# Changing a nanobody at its interface with a bacterial cupin

The target is a bacterial cupin: MKATIKYFDKAQEYYFQEGCFITEVSNSSDDEGLSIVQARVEPGRTTAWHFLTESVERYVILEGCGEVELGKQEISRVKAGDVVIIPAGMLQRITNNGKQDLKFLAICSPRFKTESYREG

The starting nanobody, numbered sequentially along its chain, is: QVQLQESGGGLVQAGGSLRLSCAASGSSVSSLNLGWYRQAPGKLRELVAAIVISGTIGYADSVKGRFTISRDNAKNTVYLQMNSLKAEDTAVYYCNAVLFSSDGVQQYWGQGTQVTVSS

This is the structural model for those sequences.
């Protein structure tokens, strides 16, 4: 792996299956150990239930507030600065019940691969 | 490489309808997350409608009930049926495709097609 810079480019944001917007920051075979995206959930939206088969996923909350549900358990509130750590195989979803975008980094180890994503 | 070609834009009166088409080549539309975005002058590009690989569809709140996204796998084409058009729908409309691979995410955009809604 060579030292490199992955520049954030909001123009590359796209809509993803779980019902949120994704801006990929780093996810390539040059770094199999970890991937990083920014997720943006619009006010009033809830992401679809899903889990990852091969990766631990971490939400690092950047802006806004959210209500996260893990393993279909009770709702937990999170705000900017909080980190949600989600083991492989655990069902997850997050709701933005605020008036502003909820933005967080989603950090997967090992890196996210599409075949790891399962709807729940 | 995926290539996208939009067509069907034009001038239409408020309350009218248009159907946008986006012909894809280089990959099957059944293997892509597809979307229509629009950009009005001085504004950021925004999602209008998306259809993902699984067939799940999302719409912007401002177009729900008026616009319909669909795909035709045999013609390798994605459509946006726009009904009950309003002046605020005036924008350049872009087709977007997202290809997921083992080496990451690749995005492809069409050239855009102008939709102008007159009162």
């Amino acid at each position: 792996m060579k030292a490199t810079i992955k520049y954030f480019d909001k123009a590359q944001e796209y809509y993803f299956q779980e019902g949120c917007f994704i801006t990929e920051v780093s996810n390539s075979s040059d770094d199999e150990g970890l991937s990083i995206v920014q997720a943006r959930v619009e006010p009033g939206r809830t992401t679809a239930w899903h889990f990852l088969t091969e990766s631990v996923e971490r939400y690092v909350i950047l802006e806004g507030c959210g209500e996260v549900e893990l393993g279909k358990q009770e709702i937990s509130r999170v705000k900017a600065g909080d980190v949600v750590i989600i083991p492989a195989g655990m069902l997850q979803r997050i709701t933005n019940n605020g008036k502003q975008d909820l933005k967080f980094l989603a950090i997967c180890s090992p890196r996210f691969k599409t075949e790891s994503y399962r709807e729940g | 490489q995926v290539q996208l070609q939009e067509s069907g834009g034009g001038l239409v009166q408020a309350g009218g309808s248009l159907r946008l088409s986006c012909a894809a080549s280089g990959s099957s539309v059944s293997s892509l997350n597809l979307g229509w975005y629009r950009q009005a002058p001085g504004k950021l590009r925004e999602l209008v409608a998306a259809i993902v690989i699984s067939g799940t569809i999302g719409y912007a709140d401002s177009v729900k009930g008026r616009f319909t996204i669909s795909r035709d796998n045999a013609k390798n084409t994605v459509y946006l049926q726009m009904n009950s058009l309003k002046a605020e729908d005036t924008a350049v409309y872009y087709c977007n495709a997202v290809l997921f691979s083992s080496d990451g995410v690749q995005q492809y955009w069409g050239q855009g097609t102008q939709v102008t809604v007159s009162s």

All structures and binding effects here are computational predictions rather than experimental measurements.

## CDR3 and target Y14

Step 1 introduces V105Q and Q107R into the binder, and is predicted to lower binding. In the starting design, both CDR3 residues lie against target Y14, while V105 also touches target E24 and Q107 hydrogen-bonds to the backbone of target Q12. The changed binder cannot be placed reliably, so its contacts are unknown and neither change can be singled out.

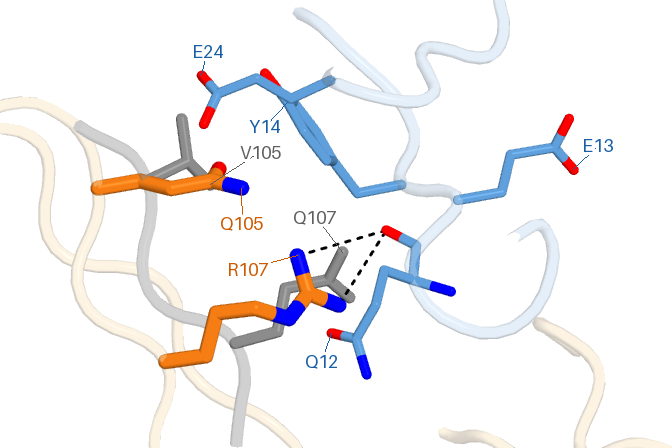
V105Q and Q107R are shown with target Q12, E13, Y14 and E24, with old side chains in gray, new ones in orange and target residues in blue. Each close-up shows one of several predicted models, with close polar atoms joined by dashes; the description keeps to bonds found in a majority of the models.

Step 2 makes V98S alone, and the prediction reads as a probable loss in affinity relative to the start. Binder V98 rests against target Y14, whereas the serine variant has no dependable modelled position. Serine is smaller and more polar than valine, which suggests that the tyrosine ring needs a nonpolar partner here.

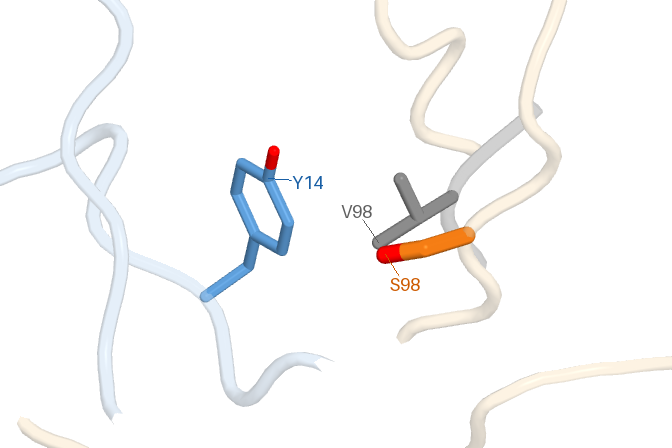
V98S is shown beside target Y14.

## CDR2 and the CDR3 loop

For step 3, S54L with Y59S, the computed effect is roughly affinity-neutral. In CDR2, position 54 only grazes target E119 and position 59 only grazes target R45, both before and after. Such marginal contacts may explain why quite different side chains are tolerated. The starting design remains the best design so far.

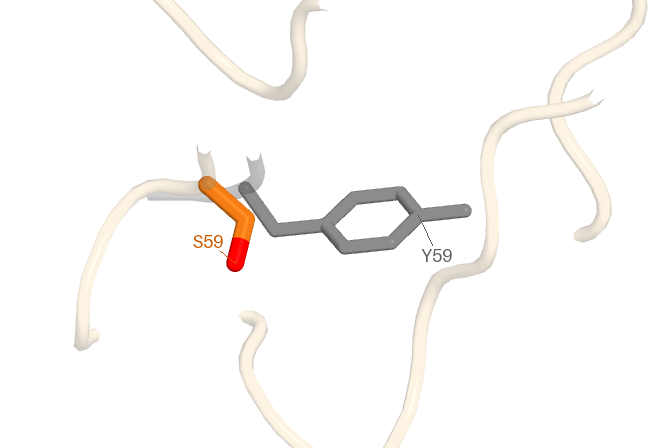
Y59S is shown with no target residue near enough to draw.

Introducing V98G and G104Y in step 4 is expected to lower binding sharply. Glycine removes the side chain that meets target Y14, while tyrosine adds bulk where binder G104 just brushes target N27 and R111. No reliable complex emerges. Lost packing at 98 would agree with step 2, though crowding at 104 may contribute.

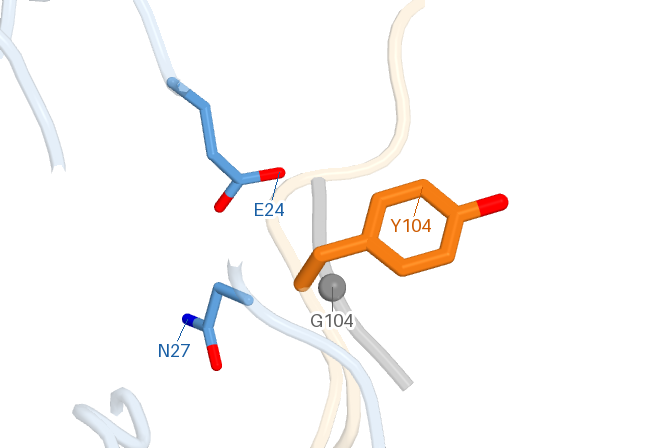
G104Y is shown with target E24 and N27.

Step 5 pairs A50K with V52P, and the model points to a loss in affinity. Binder A50 sits against target Y15, and V52 against target Q17. The new arrangement is too uncertain to inspect, but lysine may be too long for the alanine's place, and proline may distort the CDR2 backbone.

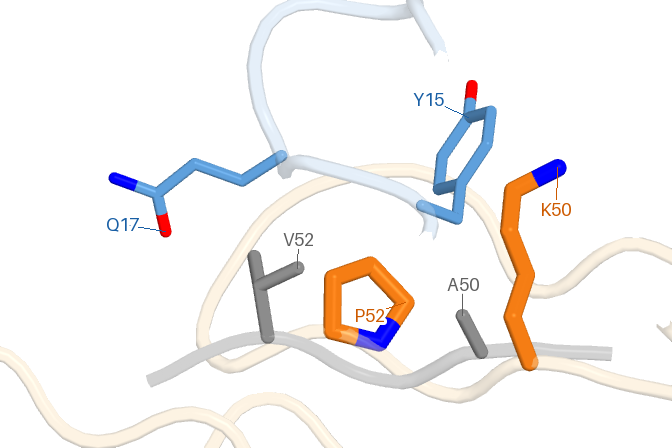
A50K and V52P are shown with target Y15 and Q17.

For step 6, S102D with V105A, the predicted effect is affinity-enhancing. Binder D102 keeps the serine's backbone hydrogen bond to target R111 and brings a negative charge near that basic residue. A105 still touches target Y14, and a backbone hydrogen bond to target E24 replaces the valine's packing there, perhaps because a smaller side chain lets the loop approach. Elsewhere, binder S54 gains a hydrogen bond to target E119, and Q107 to the backbone of target E13. Both changes are carried forward, their separate contributions unknown.

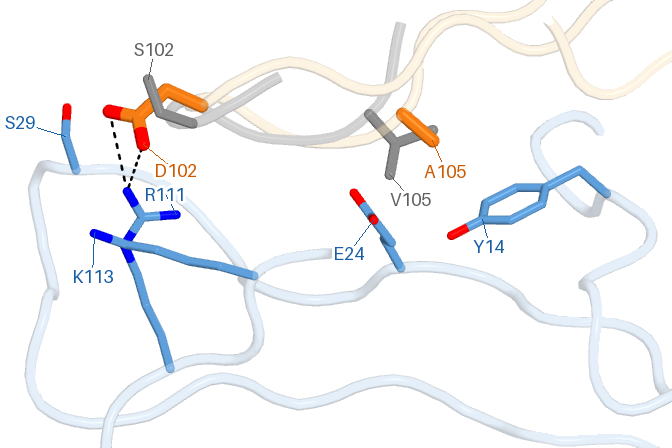
S102D and V105A are shown with target Y14, E24, S29, R111 and K113.

Introducing S54R and A105R into this new design in step 7 is predicted to lower binding greatly. The serine that bonds to target E119 and the alanine beside target Y14 and E24 both become long and positively charged, and the model no longer settles on a binding position. Nearby glutamates are apparently not enough to accommodate this pair of arginines.

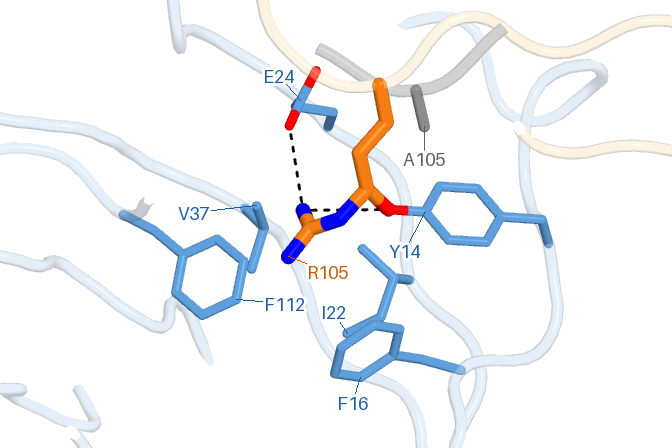
A105R is shown among target Y14, F16, I22, E24, V37 and F112.

Step 8 makes V52T, and the prediction reads as a probable gain in affinity. Threonine has nearly the shape of valine and lies against target Y15 and Q17, just as V52 does in the best design so far. The contacts therefore do not explain the gain, although a hydroxyl may suit the partly polar surroundings. T52 is carried forward.

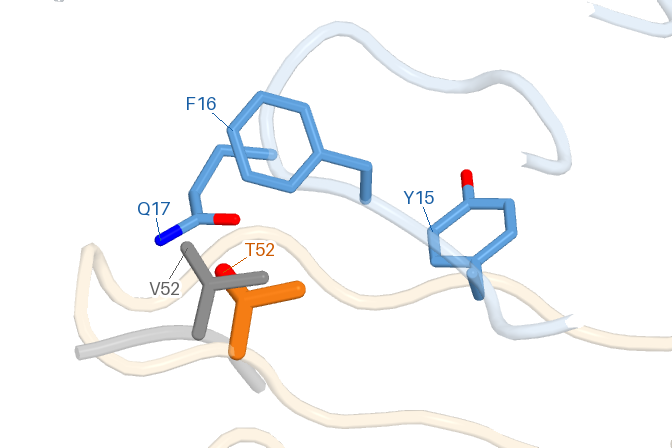
V52T is shown with target Y15, F16 and Q17.

## The target's aromatic strand and its borders

For step 9, F100K with D103H, the computed effect is strongly affinity-reducing. Binder F100 nestles against target Y14, F16 and T114, and lysine gives this up for a salt bridge with target E24. Position 103 remains only loosely near target N27 and S29. Binder T56 gains a hydrogen bond to target E119, but N33 loses its bond to target Q17 and T52 leaves target Y15. Lost aromatic packing is a plausible cause, though it is not isolated.

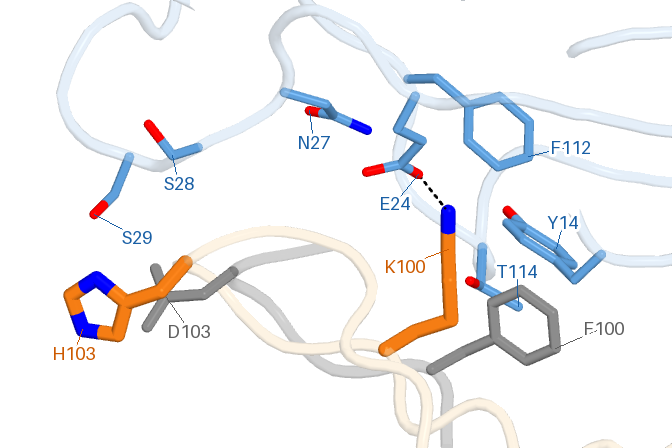
F100K and D103H are shown with target Y14, E24, N27, S29 and T114 among their neighbors.

Introducing A50T and T56N in step 10 is expected to lower binding. T50 touches target Y15 as alanine does, and N56 trades faint contact with target Y15 and Q17 for a hydrogen bond to target E119. Binder G104 also gains a backbone bond to target N27. However, T52 no longer rests on target Y15, nor Q107 on target Q12, so the new bonds may not repay the disturbed packing.

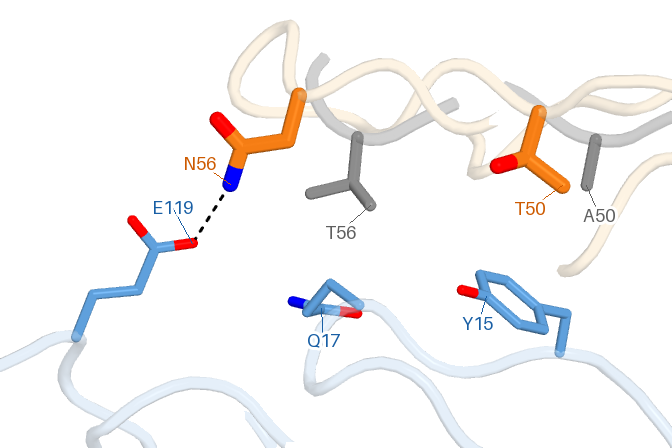
A50T and T56N are shown with target Y15, Q17 and E119.

Step 11 combines G58T and Q107E, and the model suggests a loss in affinity. T58 settles against target Y15, which glycine hardly reaches, but binder T52 loses contact with that ring. E107 stays against target Y14 while losing both the packing and the backbone hydrogen bond at target Q12. A carboxylate cannot donate a hydrogen bond as glutamine's amide can, which may account for part of the loss.

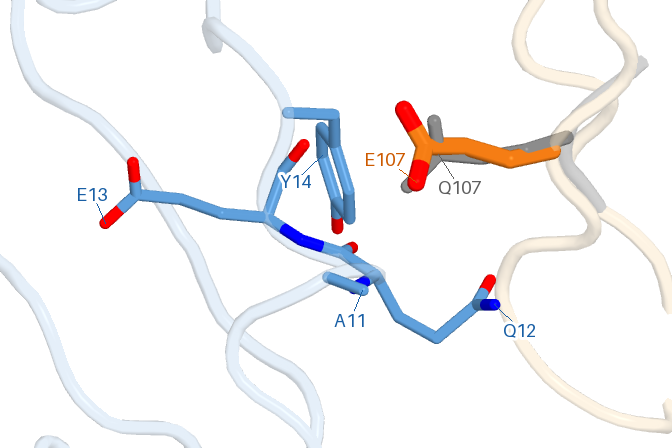
Q107E is shown with target A11, Q12, E13 and Y14.

For step 12, S54E with G104L, the predicted effect is strongly affinity-reducing. Binder S54 hydrogen-bonds to target E119, so glutamate there risks charge repulsion. G104 skims target E24 and N27, where leucine might crowd the loop or restrict its turn. With no trustworthy structure for this variant, both explanations remain inferences.

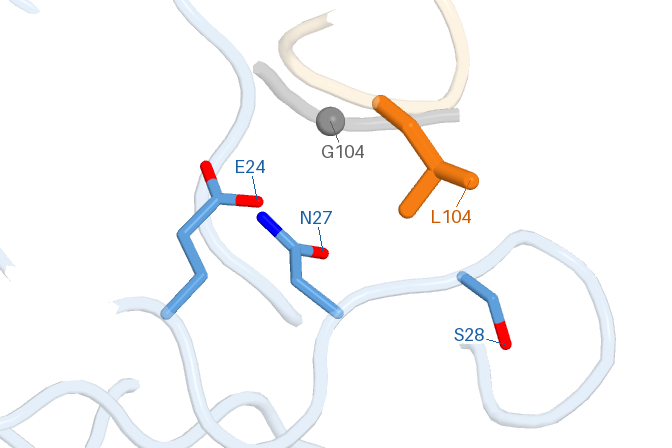
G104L is shown with target E24, N27 and S28.

Introducing F100Y and D102E in step 13 is predicted to lower binding. Y100 keeps the phenylalanine's contacts and adds a hydrogen bond to target Y14. In the best design so far, D102 forms salt bridges with target R111 and K113. The longer E102 loses these, though its backbone still bonds to target R111 and now also to target S29. Binder Y37 and G104 gain bonds to the target backbone, while N33 releases target Q17 and T52 releases target Y15. The reach of the acid at 102 may matter as well as its charge.

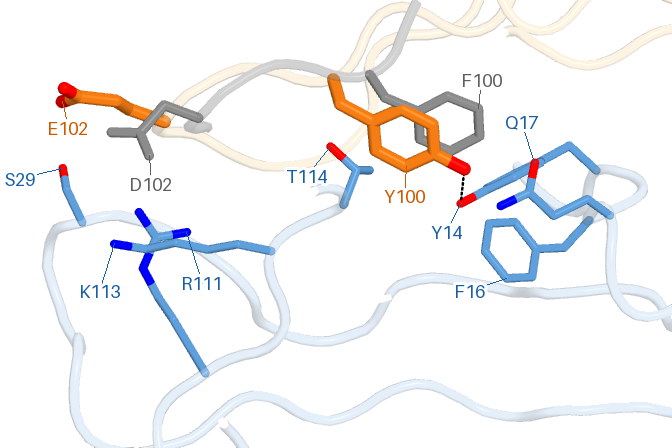
F100Y and D102E are shown with target Y14, F16, Q17, S29, R111, K113 and T114.

Step 14 makes G58S and V98E, and the prediction reads as a large loss in affinity. Binder G58 has little contact with target Y15, whereas V98 presses against target Y14. The variant cannot be positioned with confidence. Serine at 58 may play a part, but a charge replacing nonpolar contact at 98 fits the pattern of steps 2 and 4.

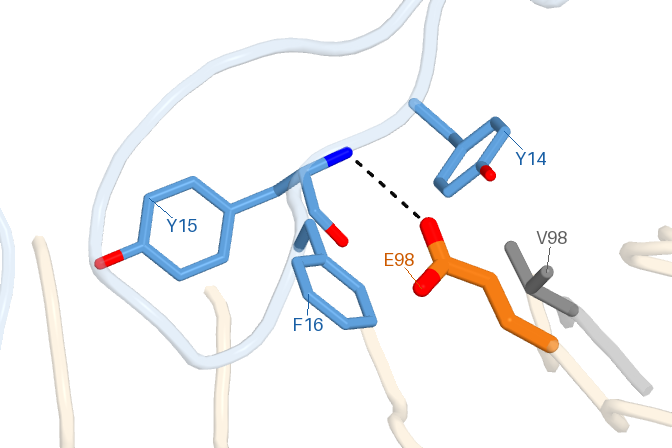
V98E is shown with target Y14, Y15 and F16.

For step 15, D102G with A105P, the computed effect is affinity-reducing. G102 retains the backbone bond to target R111 but cannot form salt bridges. P105 touches target Y14 and E24, yet the backbone bond to E24 disappears, consistent with proline's lack of an amide hydrogen. Binder T52 also slips off target Y15. Either change could be responsible.

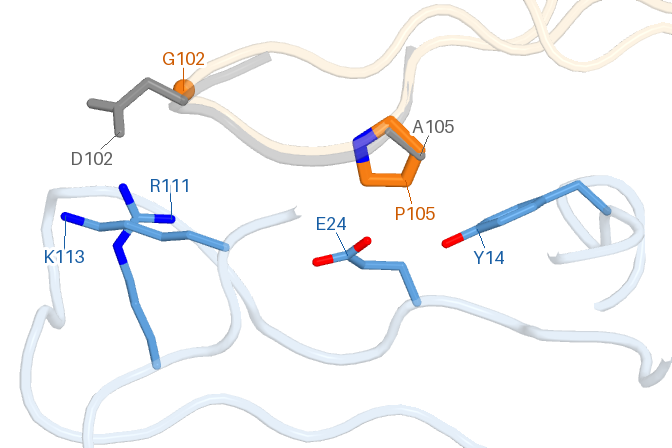
D102G and A105P are shown with target Y14, E24, R111 and K113.

## The surfaces around target F21 and Q12

Introducing G58Y and Q107N in step 16 is predicted to raise binding greatly. Where glycine scarcely meets target Y15, Y58 spreads across target Y15, F21, E42 and R45 and hydrogen-bonds to E42. The shorter N107 gives up target Y14 but keeps the packing and backbone bond at target Q12. Binder S54 and T56 now engage target Q17, while N33 lets go of it. Filling unused space with tyrosine seems a likely source of the gain, but the changes are not tested separately. Both are carried forward.

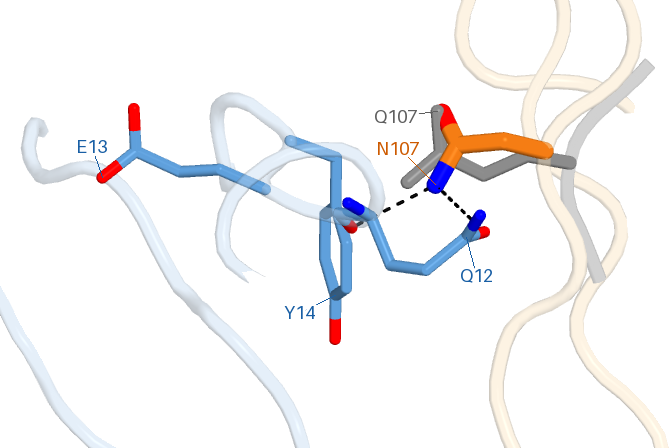
Q107N is shown with target Q12, E13 and Y14.

Step 17 pairs Y58I with D102H, and the model points to a large loss in affinity. I58 reaches only target Y15, abandoning target F21, E42 and R45. H102 keeps the backbone bond to target R111 but loses the salt bridge, and binder T56 parts from target Q17. Reduced coverage and lost charge pairing may both contribute.

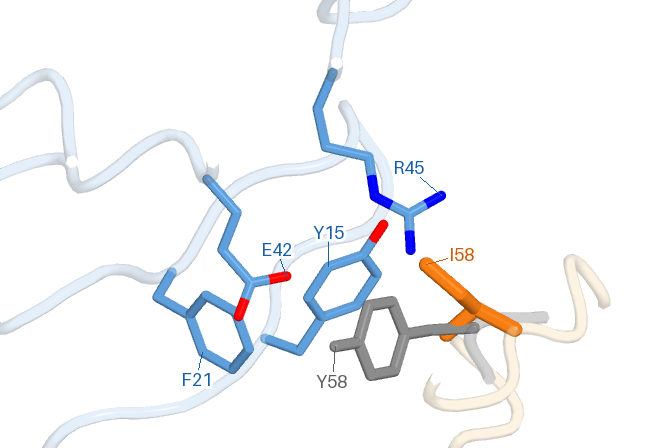
Y58I is shown with target Y15, F21, E42 and R45.

For step 18, A105K alone, the predicted effect is strongly affinity-reducing. Lysine still touches target Y14 and adds hydrogen bonds to target Q12, but the alanine's backbone bond to target E24 is gone. A long side chain probably keeps this part of the loop from sitting close, a reading that also fits glutamine and arginine in steps 1 and 7.

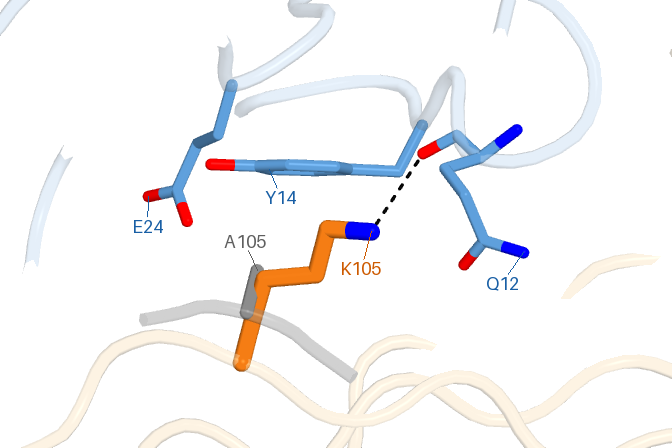
A105K is shown with target Q12, Y14 and E24.

## The whole interface

The best design overall comes from step 16. It carries V52T, G58Y, S102D, V105A and Q107N, has a confidently modelled interface, and is predicted to bind far better than the start.

Its sequence is: QVQLQESGGGLVQAGGSLRLSCAASGSSVSSLNLGWYRQAPGKLRELVAAITISGTIYYADSVKGRFTISRDNAKNTVYLQMNSLKAEDTAVYYCNAVLFSDDGAQNYWGQGTQVTVSS

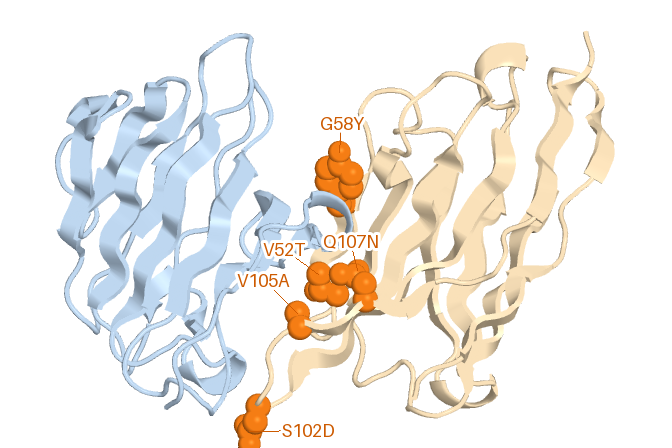
The final complex is shown with the target in pale blue, the binder in pale orange and the side chains that differ from the start as orange spheres.

The predictions favor a binder that covers target Y14 and Y15 with well-fitted, largely nonpolar side chains. Around target Y14, this means valine at binder position 98, phenylalanine at 100 and a small alanine at 105, whose backbone can bond to target E24. Around target Y15, it means binder L47, a small A50, threonine at 52 and a tyrosine at 58 that extends to target F21, E42 and R45.

At the margins, the favored design pairs binder D102 with target R111 and D61 with target R45, sets S54 and T56 against target Q17, and offers a neutral amide at 107 to the backbone of target Q12. The preferences at 52, 98 and 105 have support from single changes, while the others rest on paired changes or modelled contacts alone.

The predictions disfavor polar residues or glycine at 98 and long side chains at 105. With less certainty, they also disfavor bulk at 50 or 104, proline at 52 or 105, charge at 54, 100 or 107, and replacing the aspartate at 102. An added hydrogen bond or salt bridge is not in itself a sign of better predicted binding, especially when it displaces contacts already in place.